The target is a phage gp6-like head-tail connector protein from Bacillaceae: MDVQTIKTMLGITTDRHDAYLKEVIPLFIDFAKDYCNNKFLVNGEEKLPAGVKLFVAKAIEFNMSPSNLSGRSMGDVSYSFETELPETVMRHLKPYRILRVK

The starting binder is a nanobody of 126 residues: QVQLVETGGGLVQPGGSLRLSCTASGFTFSDFSMRWVRQAPGKGLEWLSGIFANSGSTTYADSVKGRFTISRDNAKNTLYLQMNSLQPDDTAVYFCAAFSVTENPDGLTATLKYYWGQGTQVTVSS

Modelled complex:
């Protein structure tokens, strides 16, 4: 899943967010894998279901909100944050959860 | 107080190798998935690699696959990045980052915690 795919899904027509998108796409993919307890592997290769791709796009859209960015310091190392993803975003992952035995 | 401290940066000639370390404190290291990200002069952030807390599975960006290796030692609260075949384009400040995902008690929402280190400079030059 790449920057252009997310830009198309979100209707982003400029390049000014490309560096941000490149950083956070792997983050939200990793989020989905951890939450679902699922590597999304088919024959040893990553293959994200359409619902997971939708989650990634929706989570990025939520995280790009000015209110979610306004409390973060800008500059050299200031992307540390804690955020609560809403039900309307999280619902897209629910079908893909695998129960952890322990 | 959460703290991530990167070390091991420096000057290296093209084709050389470096091993970066990231020492963590202020959170339960083994509960957090870890990542390496870099910022080249005048450029944005570039994600390089990640390692999951639960599975230990690793991921890599295409730009570093086969040259860089991520690993962790939970007993030492330390994340590593072994960098081989370094080229001038690898010149950057390298950051470690940590994240955890917790389903909230409502079963409907989830909390993401995402923490960054201060960075270590890597310079690849003749």
């Amino acid at each position: 899943m790449d920057v252009q795919t997310i830009k198309t899904m979100l209707g982003i027509t400029t390049d000014r967010h490309d560096a941000y998108l490149k950083e956070v796409i792997p983050l939200f993919i990793d989020f989905a894998k951890d939450y679902c307890n699922n590597k999304f592997l088919v024959n040893g290769e990553e293959k994200l279901p359409a619902g997971v791709k939708l989650f990634v796009a929706k989570a990025i859209e939520f995280n790009m909100s000015p209110s979610n960015l306004s409390g973060r310091s800008m500059g050299d190392v200031s992307y540390s944050f804690e955020t609560e993803l809403p039900e309307t975003v999280m619902r897209h992952l629910k079908p893909y959860r695998i129960l952890r035995v322990k | 107080q959460v703290q991530l401290v990167e070390t091991g940066g420096g000057l290296v000639q093209p084709g050389g190798s470096l091993r970066l370390s990231c020492t963590a404190s202020g959170f339960t290291f083994s509960d957090f998935s870890m990542r390496w990200v870099r910022q080249a002069p005048g450029k944005g952030l570039e994600w390089l690699s990640g390692i999951f807390a639960n599975s230990g599975s690793t991921t890599y960006a295409d730009s570093v696959k086969g040259r860089f290796t991520i690993s962790r030692d939970n007993a030492k609260n330390t994340l590593y990045l072994q960098m081989n075949s370094l080229q001038p384009d690898d010149t950057a400040v390298y950051f470690c980052a940590a994240f955890s995902v917790t389903e909230n008690p409502d079963g409907l929402t989830a909390t993401l915690k995402y923490y960054w280190g201060q960075g270590t400079q890597v310079t690849v030059s003749s």

The site spans the target's helices and an extended strand. The helices present hydrophobic Leu27, Phe28 and Phe31 alongside acidic Glu23, Asp30 and Asp34, and a nearby loop carries Lys39. The nanobody's third complementarity-determining region (CDR3) pairs with the strand through backbone hydrogen bonds to target Phe81, Thr83 and Leu85, while CDR1, CDR2 and the framework add further contacts.

Nothing here is measured in the laboratory: every structure and outcome is a computed prediction. Each step is compared with its parent, the best design so far. Residues are numbered sequentially along each chain, without an antibody numbering scheme.

## Step 1: Ser55Asp

With Ser55Asp in CDR2, predicted binding is stronger. Serine has no stable partner, whereas aspartate forms a salt bridge with target Lys39. Binder Phe52 also settles against that lysine, although binder Asn54 loses its hydrogen bond to target Asp34. The new charge pair probably accounts for the gain, and this variant becomes the parent.

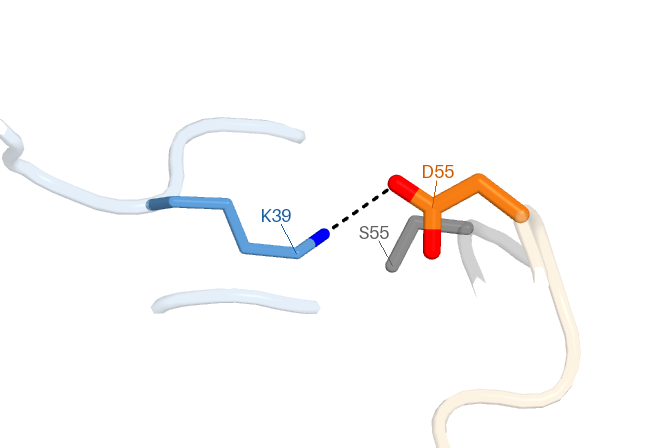
Ser55Asp beside target Lys39, with the old side chain in gray, the new one in orange and the target in blue. Only one of the repeated predictions is pictured each time, with dashes for its possible hydrogen bonds; the text follows the consensus of the predictions, so the two can differ.

## Step 2: Phe52Trp and Val101Pro

Combining Phe52Trp in CDR2 with Val101Pro in CDR3 gives a design that scores far below the parent. Tryptophan trades contact with target Asp30 for Asp34, and proline loses valine's contact with target Tyr35. Binder Arg35 also moves from target Glu23 to Asp30. Proline may constrain the loop unfavorably, but the two effects cannot be separated, and neither replacement is kept.

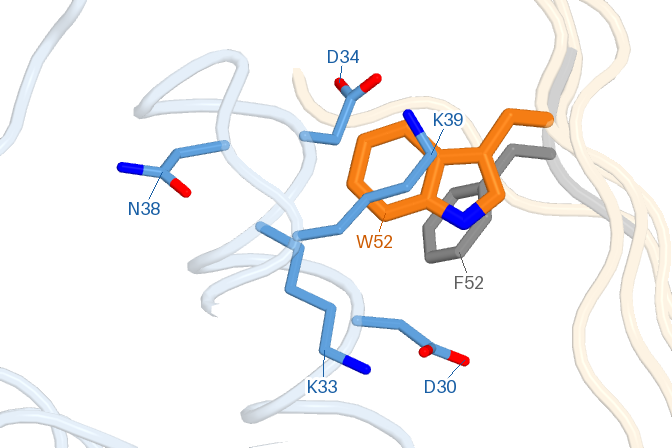
Phe52Trp with target Asp30, Lys33, Asp34, Asn38 and Lys39.

## Step 3: Thr111Arg

Thr111Arg in CDR3 is predicted to be harmless, with no clear benefit. Threonine only grazes target Thr83 and Glu84. Arginine makes a salt bridge with Glu84, but binder Thr109 loses its hydrogen bond and packing with the same residue. One interaction may simply substitute for another, and the parent stays.

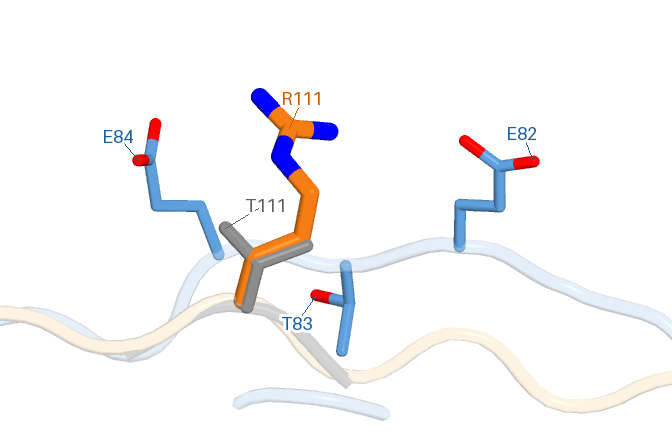
Thr111Arg with target Glu82, Thr83 and Glu84.

## Step 4: Thr111Ile

Thr111Ile scores about level with the parent. Isoleucine, branched like threonine but nonpolar, turns a glancing contact with target Glu84 into packing. Since neither a charged nor a hydrophobic replacement matters much, this side chain appears to contribute little. Threonine is retained.

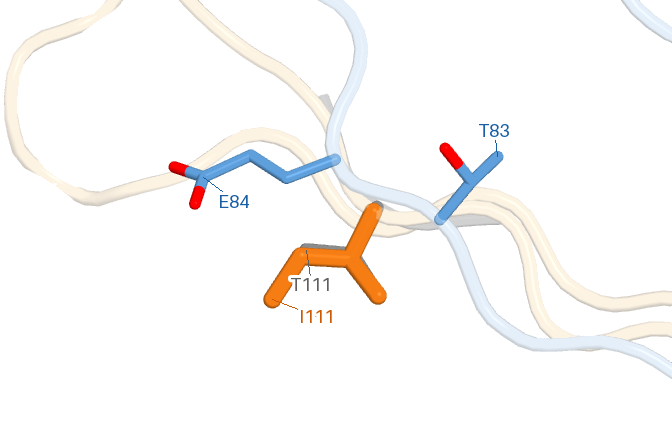
Thr111Ile with target Thr83 and Glu84.

## Step 5: Phe52Arg, Ser57Trp and Leu108Asp

Together, Phe52Arg, Ser57Trp and Leu108Asp make the nanobody less likely to bind, by the model. In CDR2, arginine gives up phenylalanine's contacts with target Asp30, Lys33 and Lys39, while tryptophan, like serine, scarcely reaches Lys39. Binder Asp55 loses its salt bridge there too. In CDR3, Asp108 gains one with target Lys94. A positive charge near two target lysines is a plausible liability, though it is not tested alone. All three replacements are dropped.

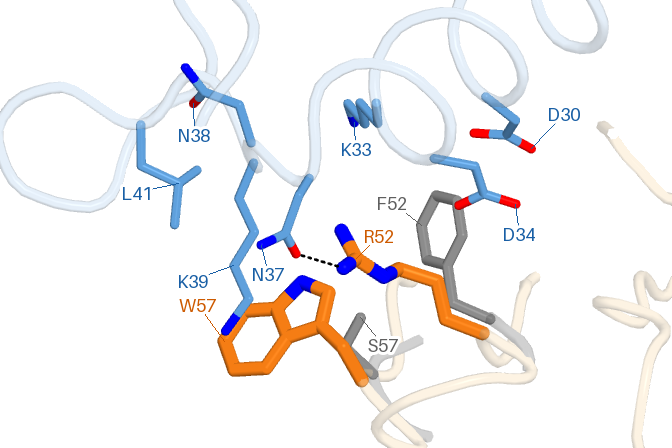
Phe52Arg and Ser57Trp with target residues including Asp30, Lys33, Lys39 and Leu41.

## Step 6: Leu108Phe

Leu108Phe leaves predicted binding essentially unchanged. Both side chains lie against target Glu87, and the aromatic ring finds no additional partner. This CDR3 position seems to accommodate extra bulk without rewarding it, and leucine remains.

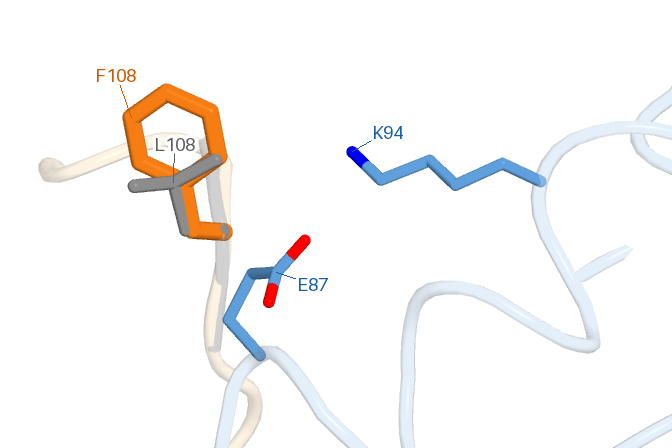
Leu108Phe with target Glu87 and Lys94.

## Step 7: Ala110Gly and Tyr114Trp

The CDR3 pair Ala110Gly and Tyr114Trp is predicted to be very harmful. Both positions keep their backbone hydrogen bonds to the target strand. Glycine, however, lacks the methyl group that touches target Met90, and tryptophan loses tyrosine's hydrogen bond to target Glu23 and its contact with Tyr79. Backbone pairing apparently needs support from well-fitted side chains, although either replacement could dominate the loss. The parent is unchanged.

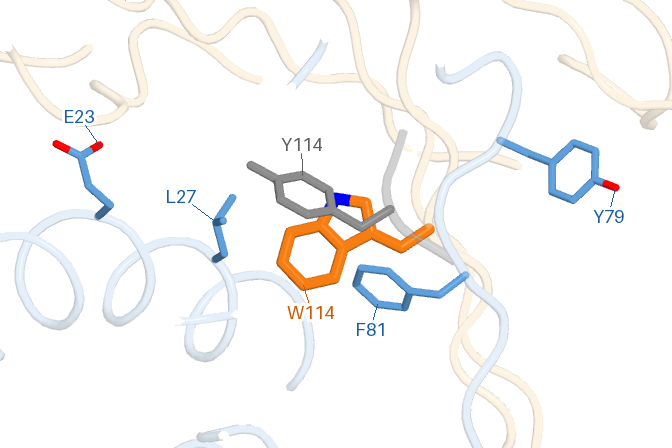
Tyr114Trp with target Glu23, Leu27, Tyr79 and Phe81.

## Step 8: Arg35Leu, Phe99Lys and Tyr114Thr

Predicted binding is much weaker with Arg35Leu, Phe99Lys and Tyr114Thr. Leucine in CDR1 cannot reproduce arginine's salt bridge to target Glu23, and the short threonine loses tyrosine's hydrogen bond to that residue. All three original side chains touch target Leu27, and none of their replacements does. Binder Lys99 gains a salt bridge with target Asp34, but this probably cannot repay the loss of hydrophobic cover and polar contacts. The set is discarded.

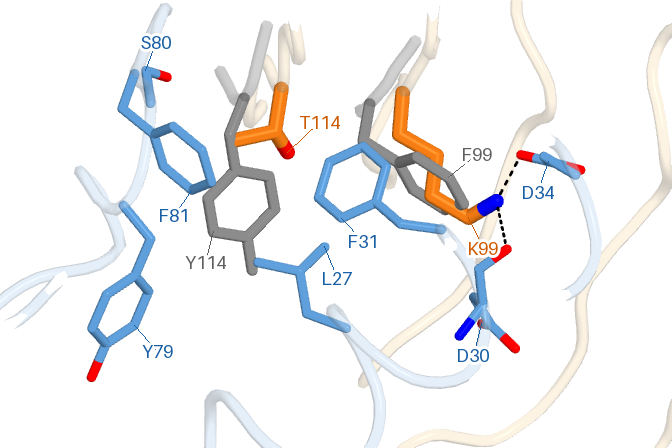
Tyr114Thr and Phe99Lys with target residues including Leu27, Asp30, Asp34 and Phe81.

## Step 9: Phe99Leu and Leu108Asp

A variant carrying Phe99Leu and Leu108Asp, both in CDR3, scores far below the parent. Position 99 leaves target Leu27 and Asp30 for Asp34, and binder Arg35 also withdraws from Leu27. Binder Asp108 stays against target Glu87 and adds a backbone hydrogen bond to it. The contacts suggest that the damage lies around position 99, though this pair alone cannot establish it. Neither is carried forward.

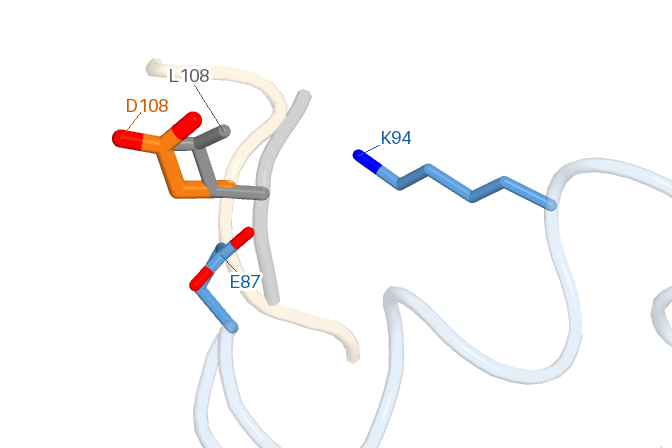
Leu108Asp with target Glu87 and Lys94.

## Step 10: Phe99Leu, Leu108Asp and Lys113Arg

When Lys113Arg accompanies Phe99Leu and Leu108Asp, the design scores below the parent. Binder Leu99 touches target Asp30, Phe31 and Asp34 but again misses Leu27, and binder Asp108 bonds to the backbone of target Glu87. Arginine preserves lysine's packing against target Glu82 and adds a salt bridge. That may explain why the deficit is smaller than in step 9, but the parent still stands.

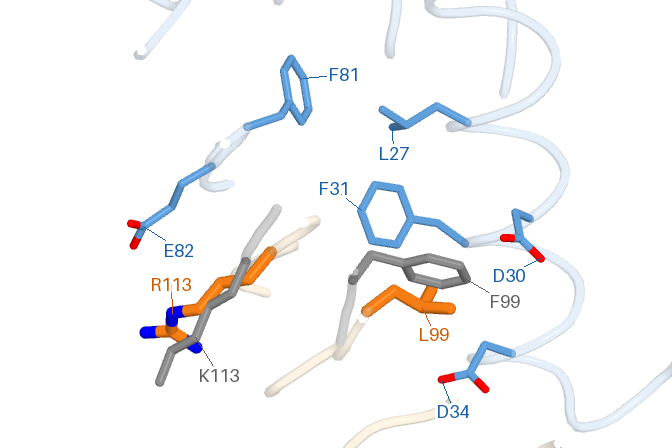
Phe99Leu and Lys113Arg with target Leu27, Asp30, Phe31, Asp34, Phe81 and Glu82.

## Step 11: Phe99Leu

On its own, Phe99Leu makes the design far less likely to bind, by the model. Leucine retains contact with target Asp30 but not Leu27, and binder Arg35 loses both target Glu23 and Leu27. This replacement is therefore sufficient for a large predicted loss. Being hydrophobic seems not to be enough here, and the reach and flat shape of the ring probably matter. Phenylalanine stays.

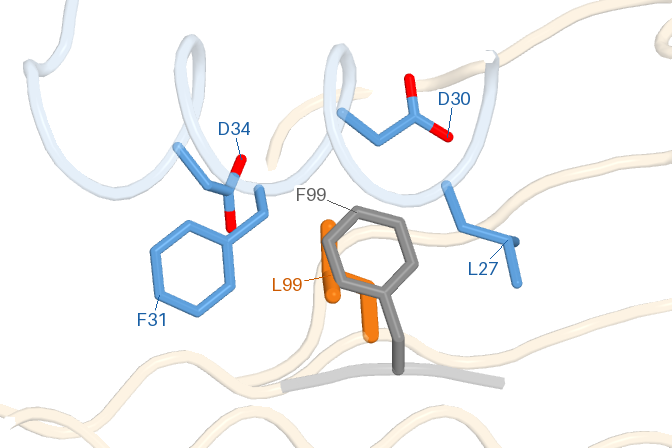
Phe99Leu with target Leu27, Asp30, Phe31 and Asp34.

## Step 12: Ser57Trp and Leu112Ile

The combination of Ser57Trp and Leu112Ile is predicted to be helpful. Where serine only brushes target Lys39, tryptophan rests against both Lys39 and Leu41. Isoleucine keeps leucine's contacts with target Phe28, Phe31, Phe81 and Thr83 and adds Leu85. Either gain in packing could outweigh the losses elsewhere, which include binder Trp47's contact with target Pro26.

The same tryptophan makes little contact in step 5, so its fit appears to depend on its neighbors. Both replacements enter the new parent.

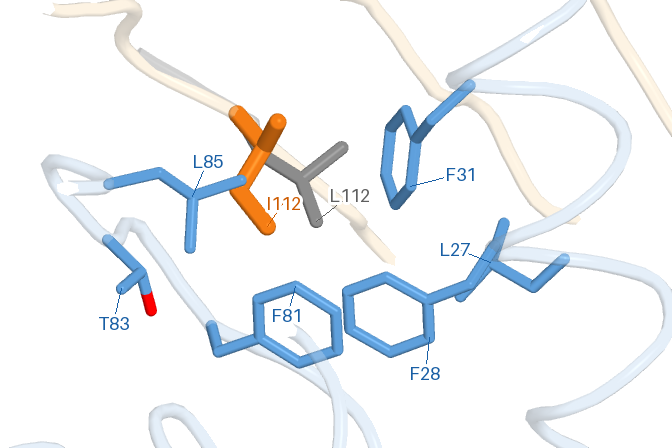
Leu112Ile with target Leu27, Phe28, Phe31, Phe81, Thr83 and Leu85.

## Step 13: Ser33Asn

Ser33Asn in CDR1 scores about the same as the new parent. Asparagine forms a hydrogen bond to target Asp34, where serine has no lasting contact. Meanwhile, binder Phe99 and Ile112 lose their contacts with target Phe31 and Leu85, respectively, and binder Asp106 approaches the like-charged target Glu84. These changes may cancel, and the replacement is not adopted at this step.

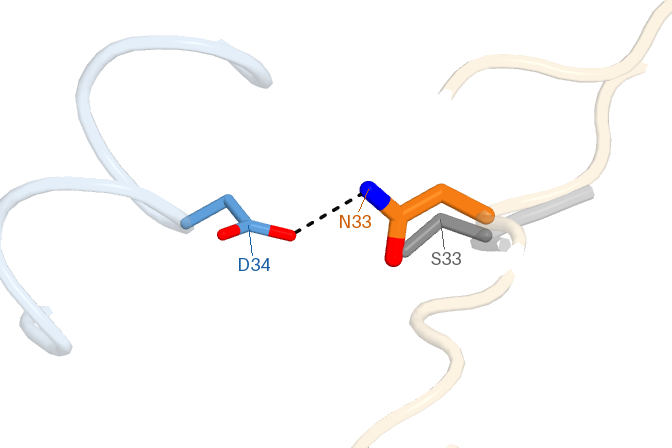
Ser33Asn with target Asp34.

## Step 14: Phe52Asp and Val101Tyr

With Phe52Asp and Val101Tyr, predicted binding is much weaker. Aspartate exchanges the ring's packing for a salt bridge to target Arg100, but sits close to negatively charged target Asp34. Tyrosine keeps valine's contacts with target Phe31 and Tyr35 while losing Asp34, and binder Asp55 parts from target Lys39. Charge repulsion or crowding by the larger tyrosine could be responsible. The pair is set aside.

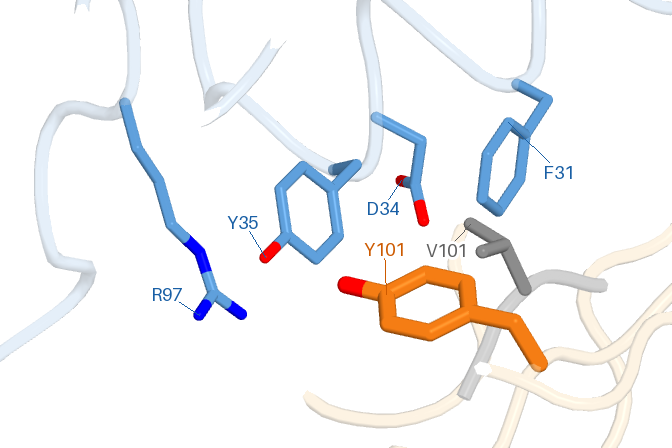
Val101Tyr with target Phe31, Asp34, Tyr35 and Arg97.

## Step 15: Asn54Asp and Phe99Tyr

Asn54Asp with Phe99Tyr scores far below the parent. In CDR2, aspartate replaces a hydrogen bond to target Asn37 with a salt bridge to Arg100, again placing a negative charge near target Asp34. Tyrosine holds target Leu27 and Asp30 but loses Phe31. The like charges or a poorly accommodated hydroxyl might explain the result. Neither replacement is tested alone, and neither is kept.

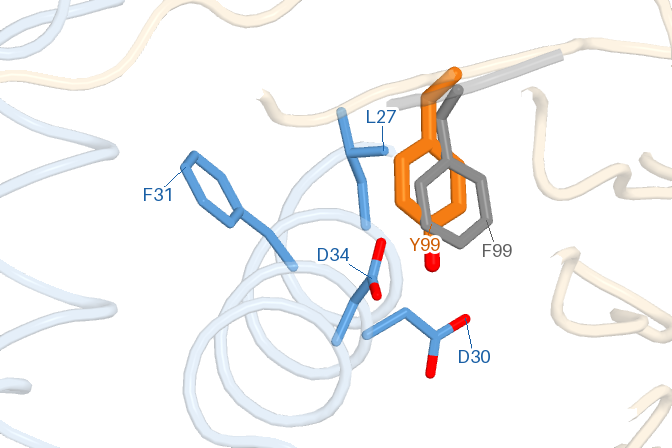
Phe99Tyr with target Leu27, Asp30, Phe31 and Asp34.

## Step 16: Ser33Asn, Phe52Asp and Ile112Leu

Ser33Asn, Phe52Asp and Ile112Leu together make the nanobody more likely to bind, by the model, and all are kept. The asparagine again adds a hydrogen bond to target Asp34. Aspartate gives up phenylalanine's packing and this time joins binder Asp55 in pairing with target Lys39. The restored leucine touches target Leu27 in place of Leu85.

No single replacement can take the credit, but Asp52 is evidently acceptable in this setting, which suggests that the loss in step 14 involves Val101Tyr or the different background. Binder Arg35 also leaves target Glu23 and Leu27 for Asp30, as it does in several low-scoring variants, so that shift alone is unlikely to explain their results.

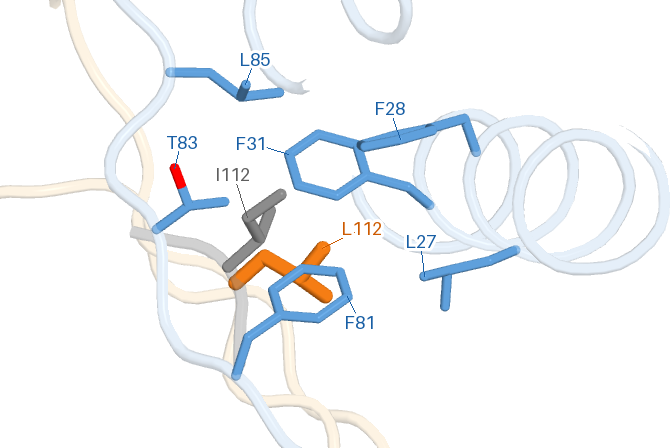
Ile112Leu with target Leu27, Phe28, Phe31, Phe81, Thr83 and Leu85.

## What the predictions favor

The best design comes from step 16 and scores far above the start, from which it differs by Ser33Asn, Phe52Asp, Ser55Asp and Ser57Trp. Its predicted interface is confident.

Its sequence is: QVQLVETGGGLVQPGGSLRLSCTASGFTFSDFNMRWVRQAPGKGLEWLSGIDANDGWTTYADSVKGRFTISRDNAKNTLYLQMNSLQPDDTAVYFCAAFSVTENPDGLTATLKYYWGQGTQVTVSS

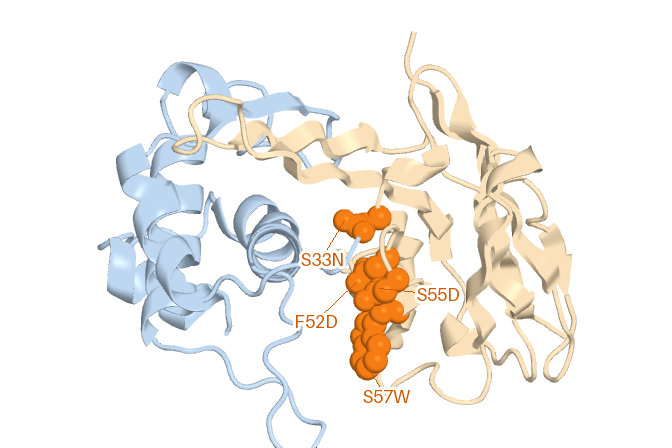
The final complex, with the target in pale blue, the binder in pale orange and side chains that differ from the start as orange spheres.

The predictions favor a CDR3 that pairs with the target strand through binder positions 110, 112 and 114 while covering target Leu27, Phe28 and Phe31. Binder Phe99 is the best-supported side chain requirement. Position 112 suits leucine or isoleucine. Binder Val101, Ala110, Tyr114 and Arg35 are worth preserving, although the evidence comes from combined replacements. Positions 108 and 111 are more permissive.

Around this core, the model favors a CDR2 that meets target Lys39 with negative charge, most clearly through Asp55. Binder Asp52 at the same lysine, Trp57 against target Lys39 and Leu41, and Asn33 bonded to target Asp34 are supported only in combination.

The predictions argue against leucine at binder position 99 and, less directly, against lysine or tyrosine there, proline or tyrosine at 101, arginine or tryptophan at 52, and acidic groups that settle beside target Asp34. An extra salt bridge is no guarantee of a gain, especially when hydrophobic packing is lost along the way.